User: A phenylalanine on one helix stands out in the site I'm studying on dynein regulation protein LC7, from Chloroflexota.

The target is: METVLQRLTDLDEIYNAILVGKDGLIVAGIQHSDDEEVVGAMAAAAFGSITSFTAQMNNDETRHVIVETKNGTVQMEEAGDLILVVVTRGTGNLGRVRLEMKKACRQLAQLVPSY

The starting 94-residue minibinder is: RRRDGDDARVLRLHVRVFPNDDVIEIPFEGRVFSDDMEAFEEMRKKAYKKAQKVVKKIFGDDDDDDEYRRAVEALAQFMLLVVAIGAEVRRRRS

Computed backbone of the complex, before any changes:
Amino acid sequence: METVLQRLTDLDEIYNAILVGKDGLIVAGIQHSDDEEVVGAMAAAAFGSITSFTAQMNNDETRHVIVETKNGTVQMEEAGDLILVVVTRGTGNLGRVRLEMKKACRQLAQLVPSY
Amino acid sequence: RRRDGDDARVLRLHVRVFPNDDVIEIPFEGRVFSDDMEAFEEMRKKAYKKAQKVVKKIFGDDDDDDEYRRAVEALAQFMLLVVAIGAEVRRRRS
């Protein structure tokens, strides 16, 4: 898991990457701090809310969310039973970050047993 | 107070929700003020109104029913949470 997260954070655009459970607790991260725990908890809650929304619409799963601010983005994507949360340094290359997260989530989903 | 579009005050939400190639984009402009109750209430109203518009666009105009209301509330809650996330990220980058 850490190897996949490290590869993500090697990208210039990515400030940090954490893997969180649906309960908001950090499962893995390159840097682990109290600040990241707060972001992780809020990201898990937000991902749960948008997932409830899409399930009501037409039973689709939410796969990727991009929250864009002027100072950077927070991106969230489902990785098996977990959520990959990436914080970027700026607002550029959003599509590239999403592509790399998609690759990482596929690898993480294979590494993390469902039970 | 140099700019009314000041970076410190405005979040632009760009929510992309899919599987695959279908995308729900929700542009939303909210204020990032932890101590300003007036700005927070304005943001709550904006989030709810935007959520109503998005749900109406997707469901059409069918609803007066609990399903519509739950969808609006879930999306509005999501938008408020992502504004809080954006505010937290900005505080740490300073």

How do they meet?

Reply: That residue, the target's F53, lies against both binder helices. The binder's second helix runs across a largely nonpolar surface, while its first strand lies along the target strand that includes R63 and H64. Every structure and binding outcome here is computed; none is measured.

User: Would L75T/F78K/R92I bind the target more weakly than the starting design, or more strongly?

Reply: Far more weakly, the prediction says, with no reliable pose. In the second helix, L75 covers target F53, F78 rests on target A46, I50 and V65, and R92 pairs with target D35. Putting polar groups on those nonpolar patches is plausibly costly, though the mutations can't be separated.

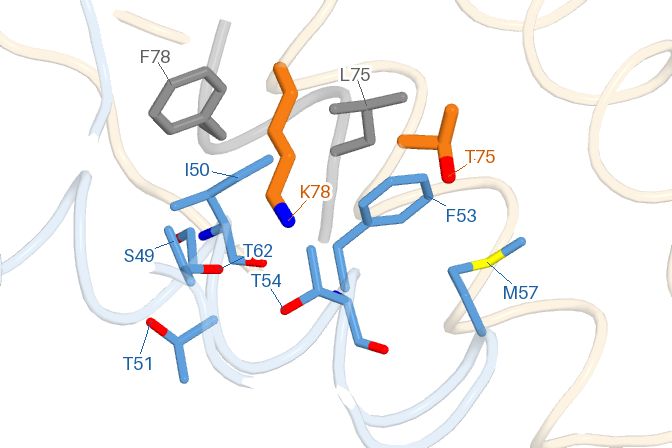
F78K and L75T overlaid on the earlier pose near target I50 and F53, with old side chains gray, new ones orange and target residues blue. The close-ups each come from a single predicted structure, whose polar contacts are dashed; only those that persist from model to model count as bonds in the text.

User: With F18Y/I58M/F78Y, is binding tightened or loosened?

Reply: Loosened, by the look of the prediction, and the pose becomes uncertain. Binder F18, in the first strand, touches target H64 and R98, and I58, in the first helix, touches target M57. The hydroxyl added at 78 may sit poorly among nonpolar neighbors.

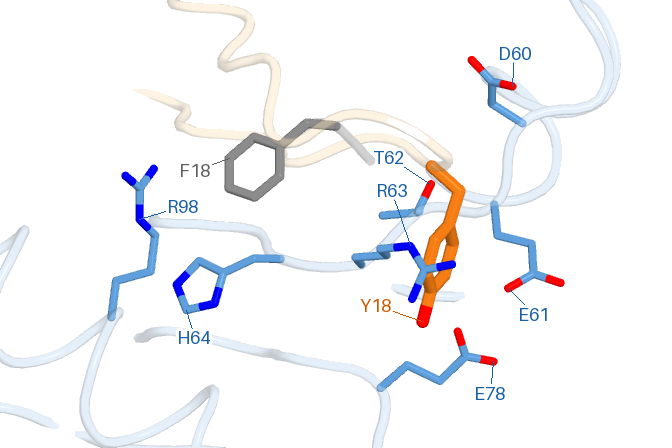
F18Y overlaid on the earlier pose, near target R63, H64 and R98.

User: Would you expect V55I/Q77F/G86Y to help the binder engage?

Reply: No, it should hinder engagement badly, and no dependable pose emerges. Binder V55 meets target F53, while Q77 and G86 in the second helix only graze target S49 and T69. All the replacements are larger, so crowding is a reasonable guess.

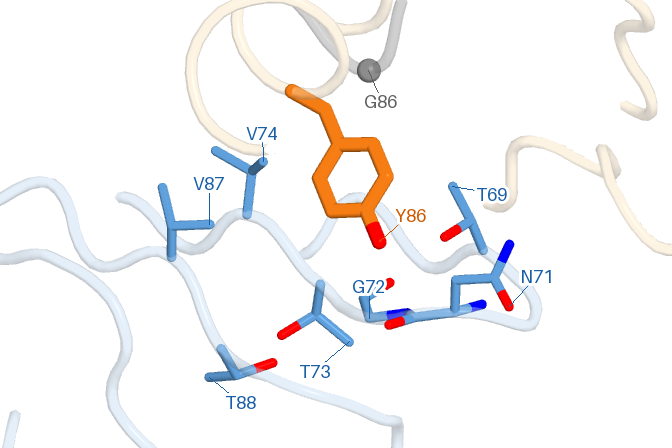
G86Y near target T69, G72 and V74.

User: Is the binder worse after I24V/F59L/A71G?

Reply: No, it is predicted to bind about the same. Position 24 in the second strand stays clear of the target, and L59 in the first helix touches target M57 as phenylalanine does. G71 in the second helix loses contact with target F53 but keeps the backbone hydrogen bond to target Q56, so alanine's methyl seems dispensable.

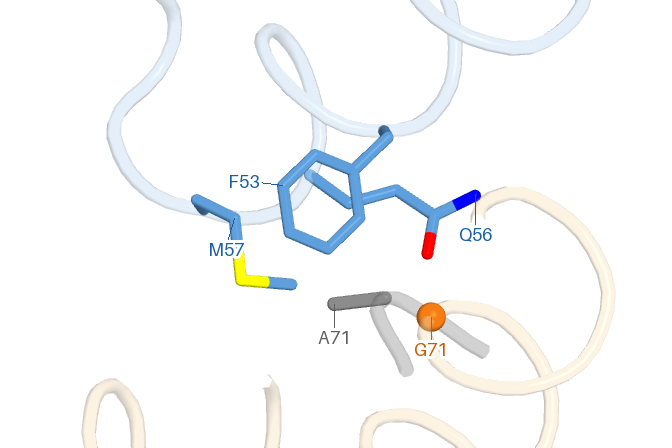
A71G beside target F53, Q56 and M57.

User: Is F18Y alone a stronger binder than the best design so far?

Reply: No, it is modelled as equivalent. Tyrosine still leans on target R98, though it loses the H64 contact and the backbone bond to target R63. That tolerance points toward I58M, F78Y or the combination as the trouble in the earlier variant.

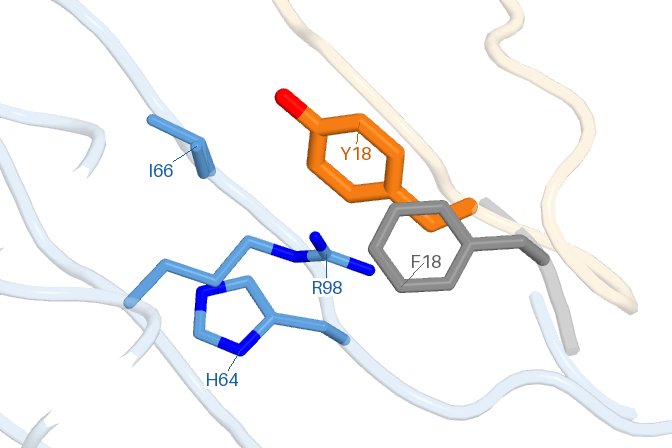
F18Y with target H64, I66 and R98.

User: Would L11F/F78W/R92Y bind more weakly or more strongly?

Reply: More weakly, most likely, and the model can't settle on a placement. Binder L11, in the first strand, gives up its fit against target T69, and position 92 can no longer form a salt bridge. Tryptophan at 78 is nonpolar but may be too wide for the space beside target I50.

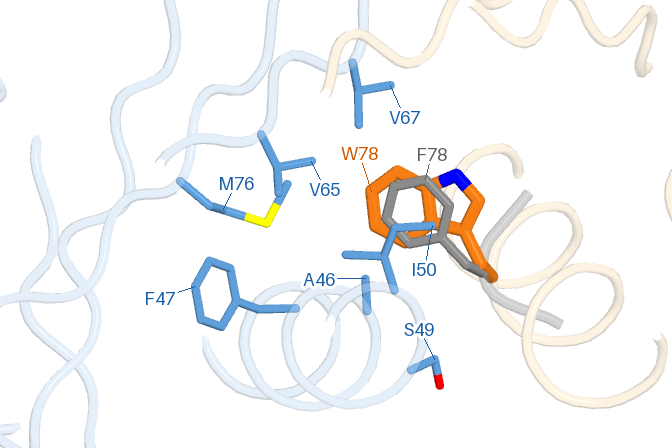
F78W among target A46, I50, V65 and V67.

User: Does F18E/F59Y/R93M tighten binding or loosen it?

Reply: Seemingly neither, in the prediction. Binder E18 trades ring packing and a backbone bond for a salt bridge with target R98. Y59 adds hydrogen bonds to the backbone of target Q56 and M57. M93, ending the second helix, swaps arginine's hydrogen bonds for packing on target Y15, N71 and R89. Elsewhere, binder V89 reaches target G72 and V55 leaves F53, so gains and losses may cancel.

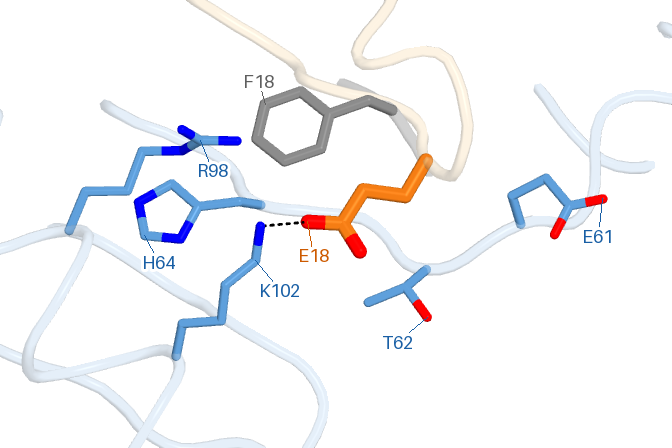
F18E near target H64, R98 and K102.

User: Should I24N help engagement?

Reply: No, it is expected to hinder it, leaving the pose in doubt. Binder I24 makes no consistent target contact, so the interface doesn't explain this. Since valine is tolerated there, the binder's own fold may need a nonpolar, strand-favoring residue.

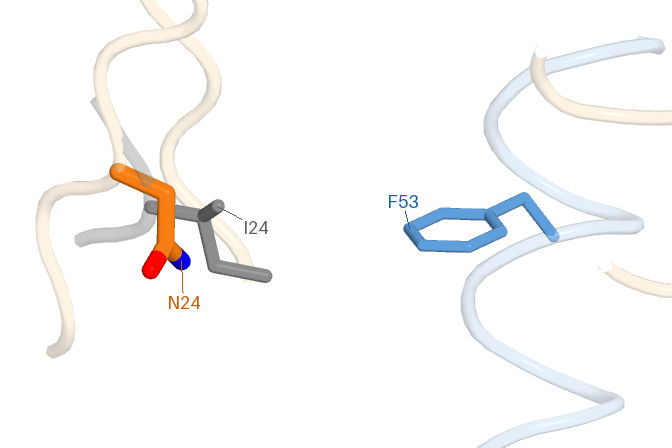
I24N, shown with target F53.

User: Does R12K/I58M/V89T make a worse binder?

Reply: No, computed binding is about the same. Binder K12 only brushes target E68 and T69, as arginine does. M58 shifts from target M57 to F53, and T89 turns a glancing contact with target V74 into a closer one. Binder R16 also pairs with target E68, and P19 meets target T54, without net benefit. With I58M tolerated too, suspicion in the earlier variant falls further on F78Y.

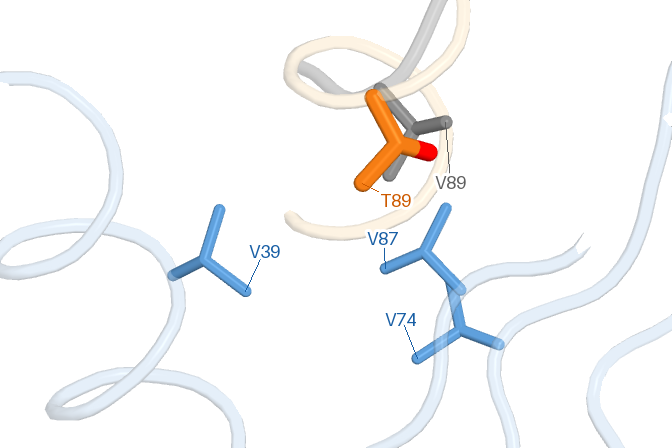
V89T beside target V39, V74 and V87.

User: Is F18D/Q52E/A71M a stronger binder?

Reply: No, it is predicted to be weaker, with no trustworthy pose. Binder Q52 has no regular target partner. Aspartate at 18 may be too short to pair with target R98 as glutamate does, and methionine at 71 may crowd target F53. Either could contribute.

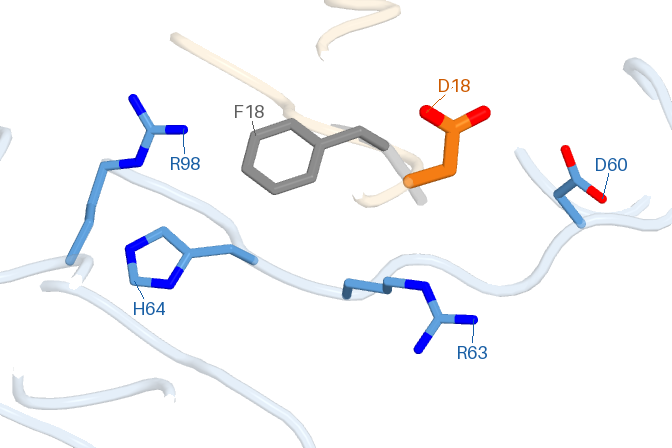
F18D near target R63, H64 and R98.

User: Would V17L/F78W/L81R come out weaker or stronger?

Reply: Much weaker, most likely, and its modelled placement is unreliable. Binder V17 sits on target I50 and T62, and L81 on target A45 and A46, flanking F78. Enlarging all of them could overfill this region, and the alanines offer nothing to balance arginine's charge.

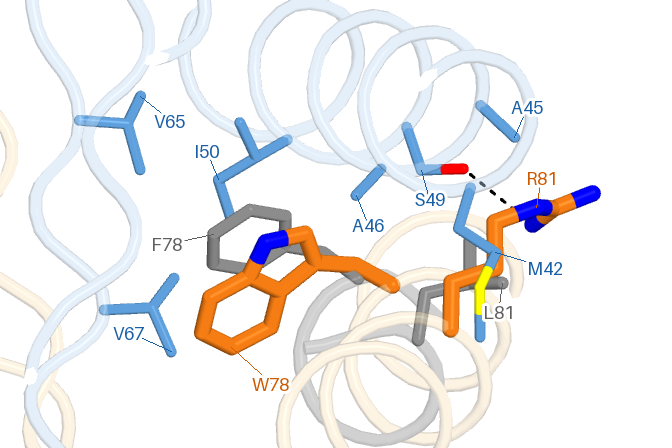
F78W and L81R against target M42, A45, A46 and I50.

User: With R12N/A74H/F78I, is binding tightened or loosened?

Reply: Loosened, going by the prediction, which finds no clear pose. Binder R12 hardly reaches the target, but A74 lies against target F53, where histidine may not fit. Isoleucine at 78 stays nonpolar yet may fail to span target A46, I50 and V65 as the ring does.

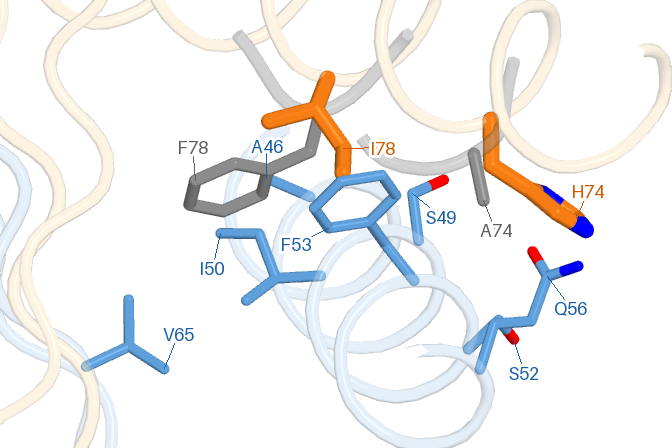
F78I and A74H near target A46, I50, F53 and V65.

User: Would you expect D7N/A71V/V89K to help?

Reply: No, it should hinder binding severely, and the pose is unresolved. Binder D7 is in a loop with no lasting target contact. Branched valine at 71 may crowd target F53, consistent with glycine being tolerated and methionine appearing in a losing variant. Lysine at 89 would also bring a charge toward target V39, V74 and V87.

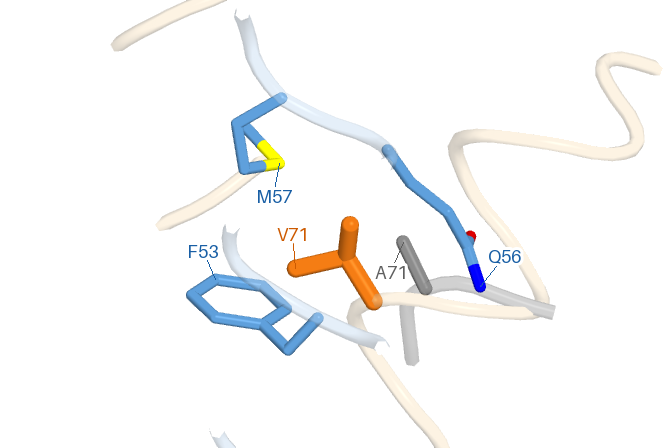
A71V overlaid on the earlier pose, beside target F53, Q56 and M57.

User: Is the binder worse after F59Y alone?

Reply: No, it is predicted to bind better, and this becomes the best design so far. The ring still rests on target M57 and now hydrogen-bonds to that residue's backbone, while binder R16 gains a salt bridge with target E68. Tyrosine plausibly suits this spot by adding a polar anchor without giving up packing. Its companions in the earlier variant may have masked the benefit.

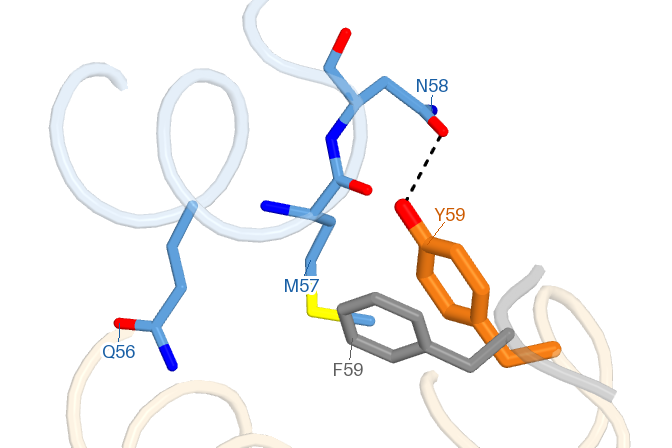
F59Y with target Q56, M57 and N58.

User: Is V15I/R92M/R93M, added to that, a stronger binder?

Reply: Yes, it is modelled as stronger, and these mutations are carried forward. Binder I15 only skims target I66. R92, paired with target E36 in the preceding design, becomes a methionine lying on target D35 and V39. M93 settles on target Y15, N71 and R89, which arginine only grazes in that design. Binder E88 and V89 gain packing too. Flexible nonpolar side chains seem to seat this helix end well, though no single mutation can take the credit.

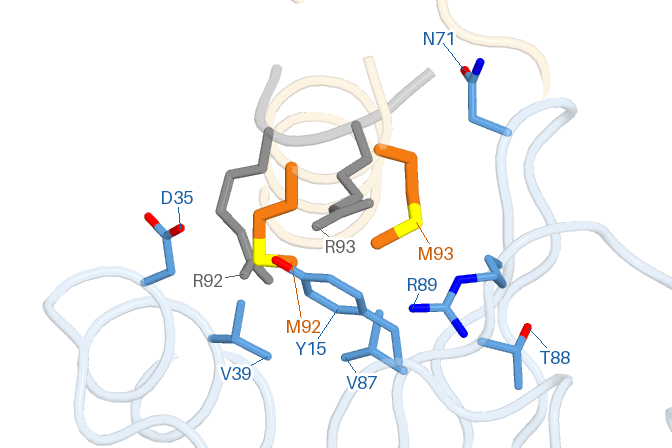
R92M and R93M among target Y15, D35, V39, N71 and R89.

User: Would E88N bind more weakly than the best design so far, or more strongly?

Reply: Probably neither; the predictions are roughly equal. In the second helix, asparagine removes a negative charge near target D35 and keeps touching M42, but loses V38. Less repulsion may be offset by less packing, and E88 stays.

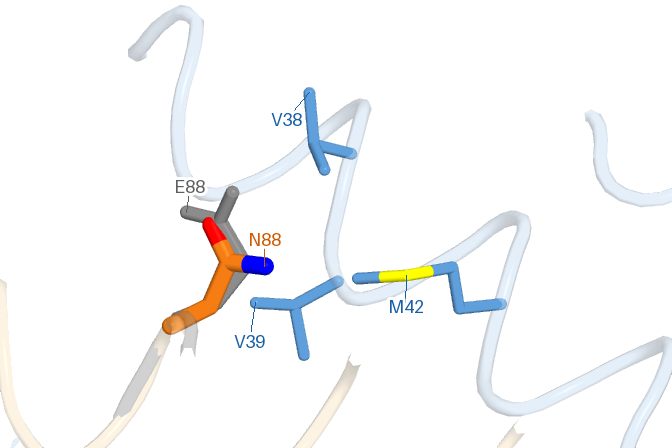
E88N beside target V38, V39 and M42.

User: Does L13I/L75E/I85V tighten binding or loosen it?

Reply: It appears to loosen it greatly, with no convincing modelled pose. Binder L13 touches target T69, and I85 fills the space by target M42 and V74, which valine may underfill. Glutamate at 75 would press a charge onto target F53, echoing the polar threonine in another badly faring variant.

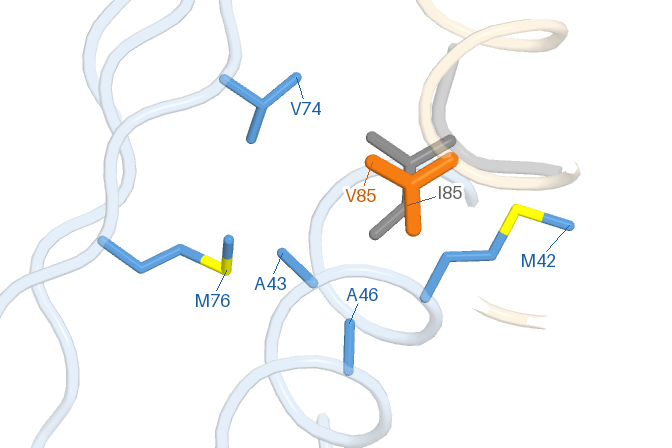
I85V among target M42, A43 and V74.

User: Would you expect L13M/H14K/P19M to help engagement?

Reply: Yes, it should help, and it becomes the best design so far. Binder M13 keeps the contact with target T69, while K14 keeps the backbone bond to target E68 and now lies against that residue. In the following loop, M19 retains proline's contacts with target T54 and D60 and adds N58. Binder R16 gains target I66, and N20 engages target D60 and R63, although V89 loses V74. Removing proline may let the loop settle closer, but that effect isn't isolated.

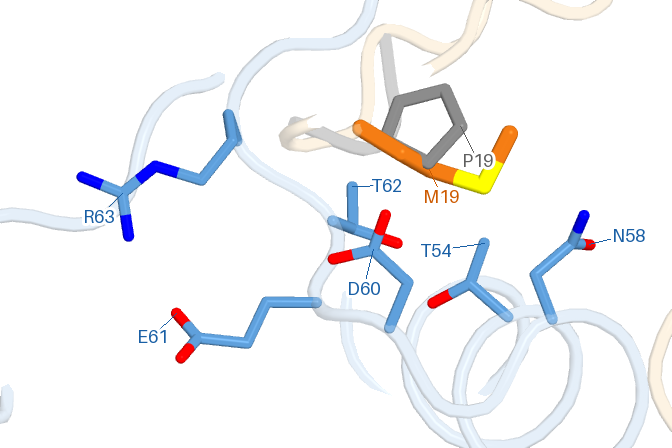
P19M near target T54, N58, D60 and R63.

User: Is the binder worse after G5D/F18E/M37P?

Reply: No, its predicted binding is about the same, so these aren't kept. Binder positions 5 and 37 stay off the target. E18 preserves the backbone bonds to target R63 and H64 and forms a salt bridge with R98, but loses I66. Binder V89 gains target N71, while M13 leaves T69 and R16 loses its salt bridge with E68. Again the exchange looks even.

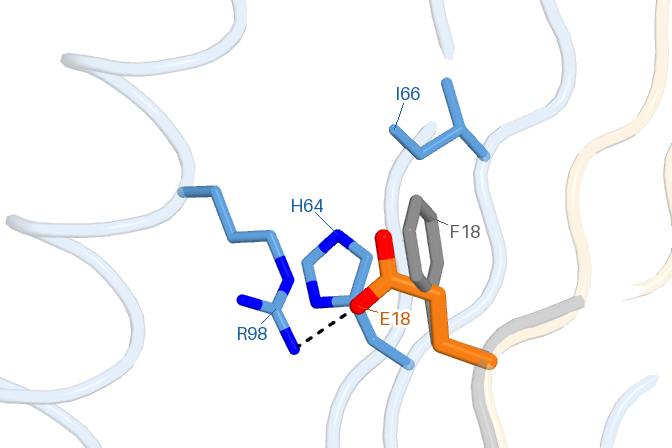
F18E with target H64, I66 and R98.

User: Which design is best overall?

Reply: The one carrying L13M/H14K/V15I/P19M/F59Y/R92M/R93M. It is predicted to bind far better than the start, with a confidently modelled interface.

Its sequence is: RRRDGDDARVLRMKIRVFMNDDVIEIPFEGRVFSDDMEAFEEMRKKAYKKAQKVVKKIYGDDDDDDEYRRAVEALAQFMLLVVAIGAEVRRMMS

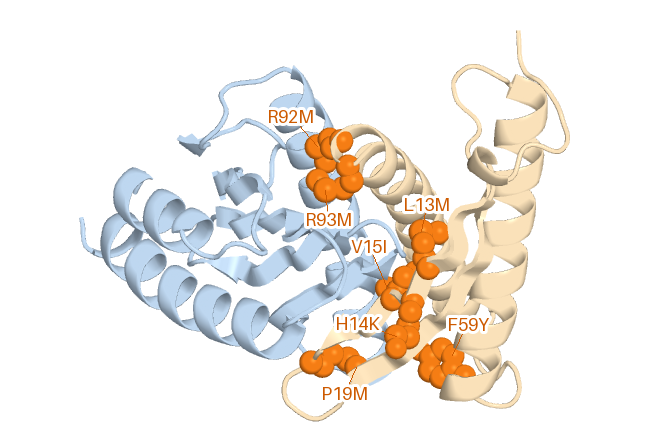
The final complex, with the target pale blue, the binder pale orange and side chains that differ from the start as orange spheres.

User: What does this target want from a binder?

Reply: The predictions favor a closely fitted nonpolar helix face. Binder F78 covers target A46, I50 and V65, with L81, V82 and I85 continuing toward target M42, V67 and V74. Every variant replacing F78 fares worse, though always alongside other mutations. Around target F53, they favor V55 and L75, with small residues at 71 and 74. Tyrosine at 59, against target M57, is the only improvement traced to a single mutation, although its hydrogen bond isn't seen in the final model.

They also favor a strand that pairs through its backbone, at binder 14, 16 and 18, with target E68, I66, H64 and R63. Position 18 accepts an aromatic ring or glutamate beside target R98. Methionines at 13, 19, 92 and 93 and lysine at 14 belong to the improving combinations.

What the predictions suggest avoiding is charged or polar side chains at 75, 78 and 81, a charge at 89, extra bulk at 71, 74, 78 and 86, and asparagine at 24, where the binder's own fold may be at stake.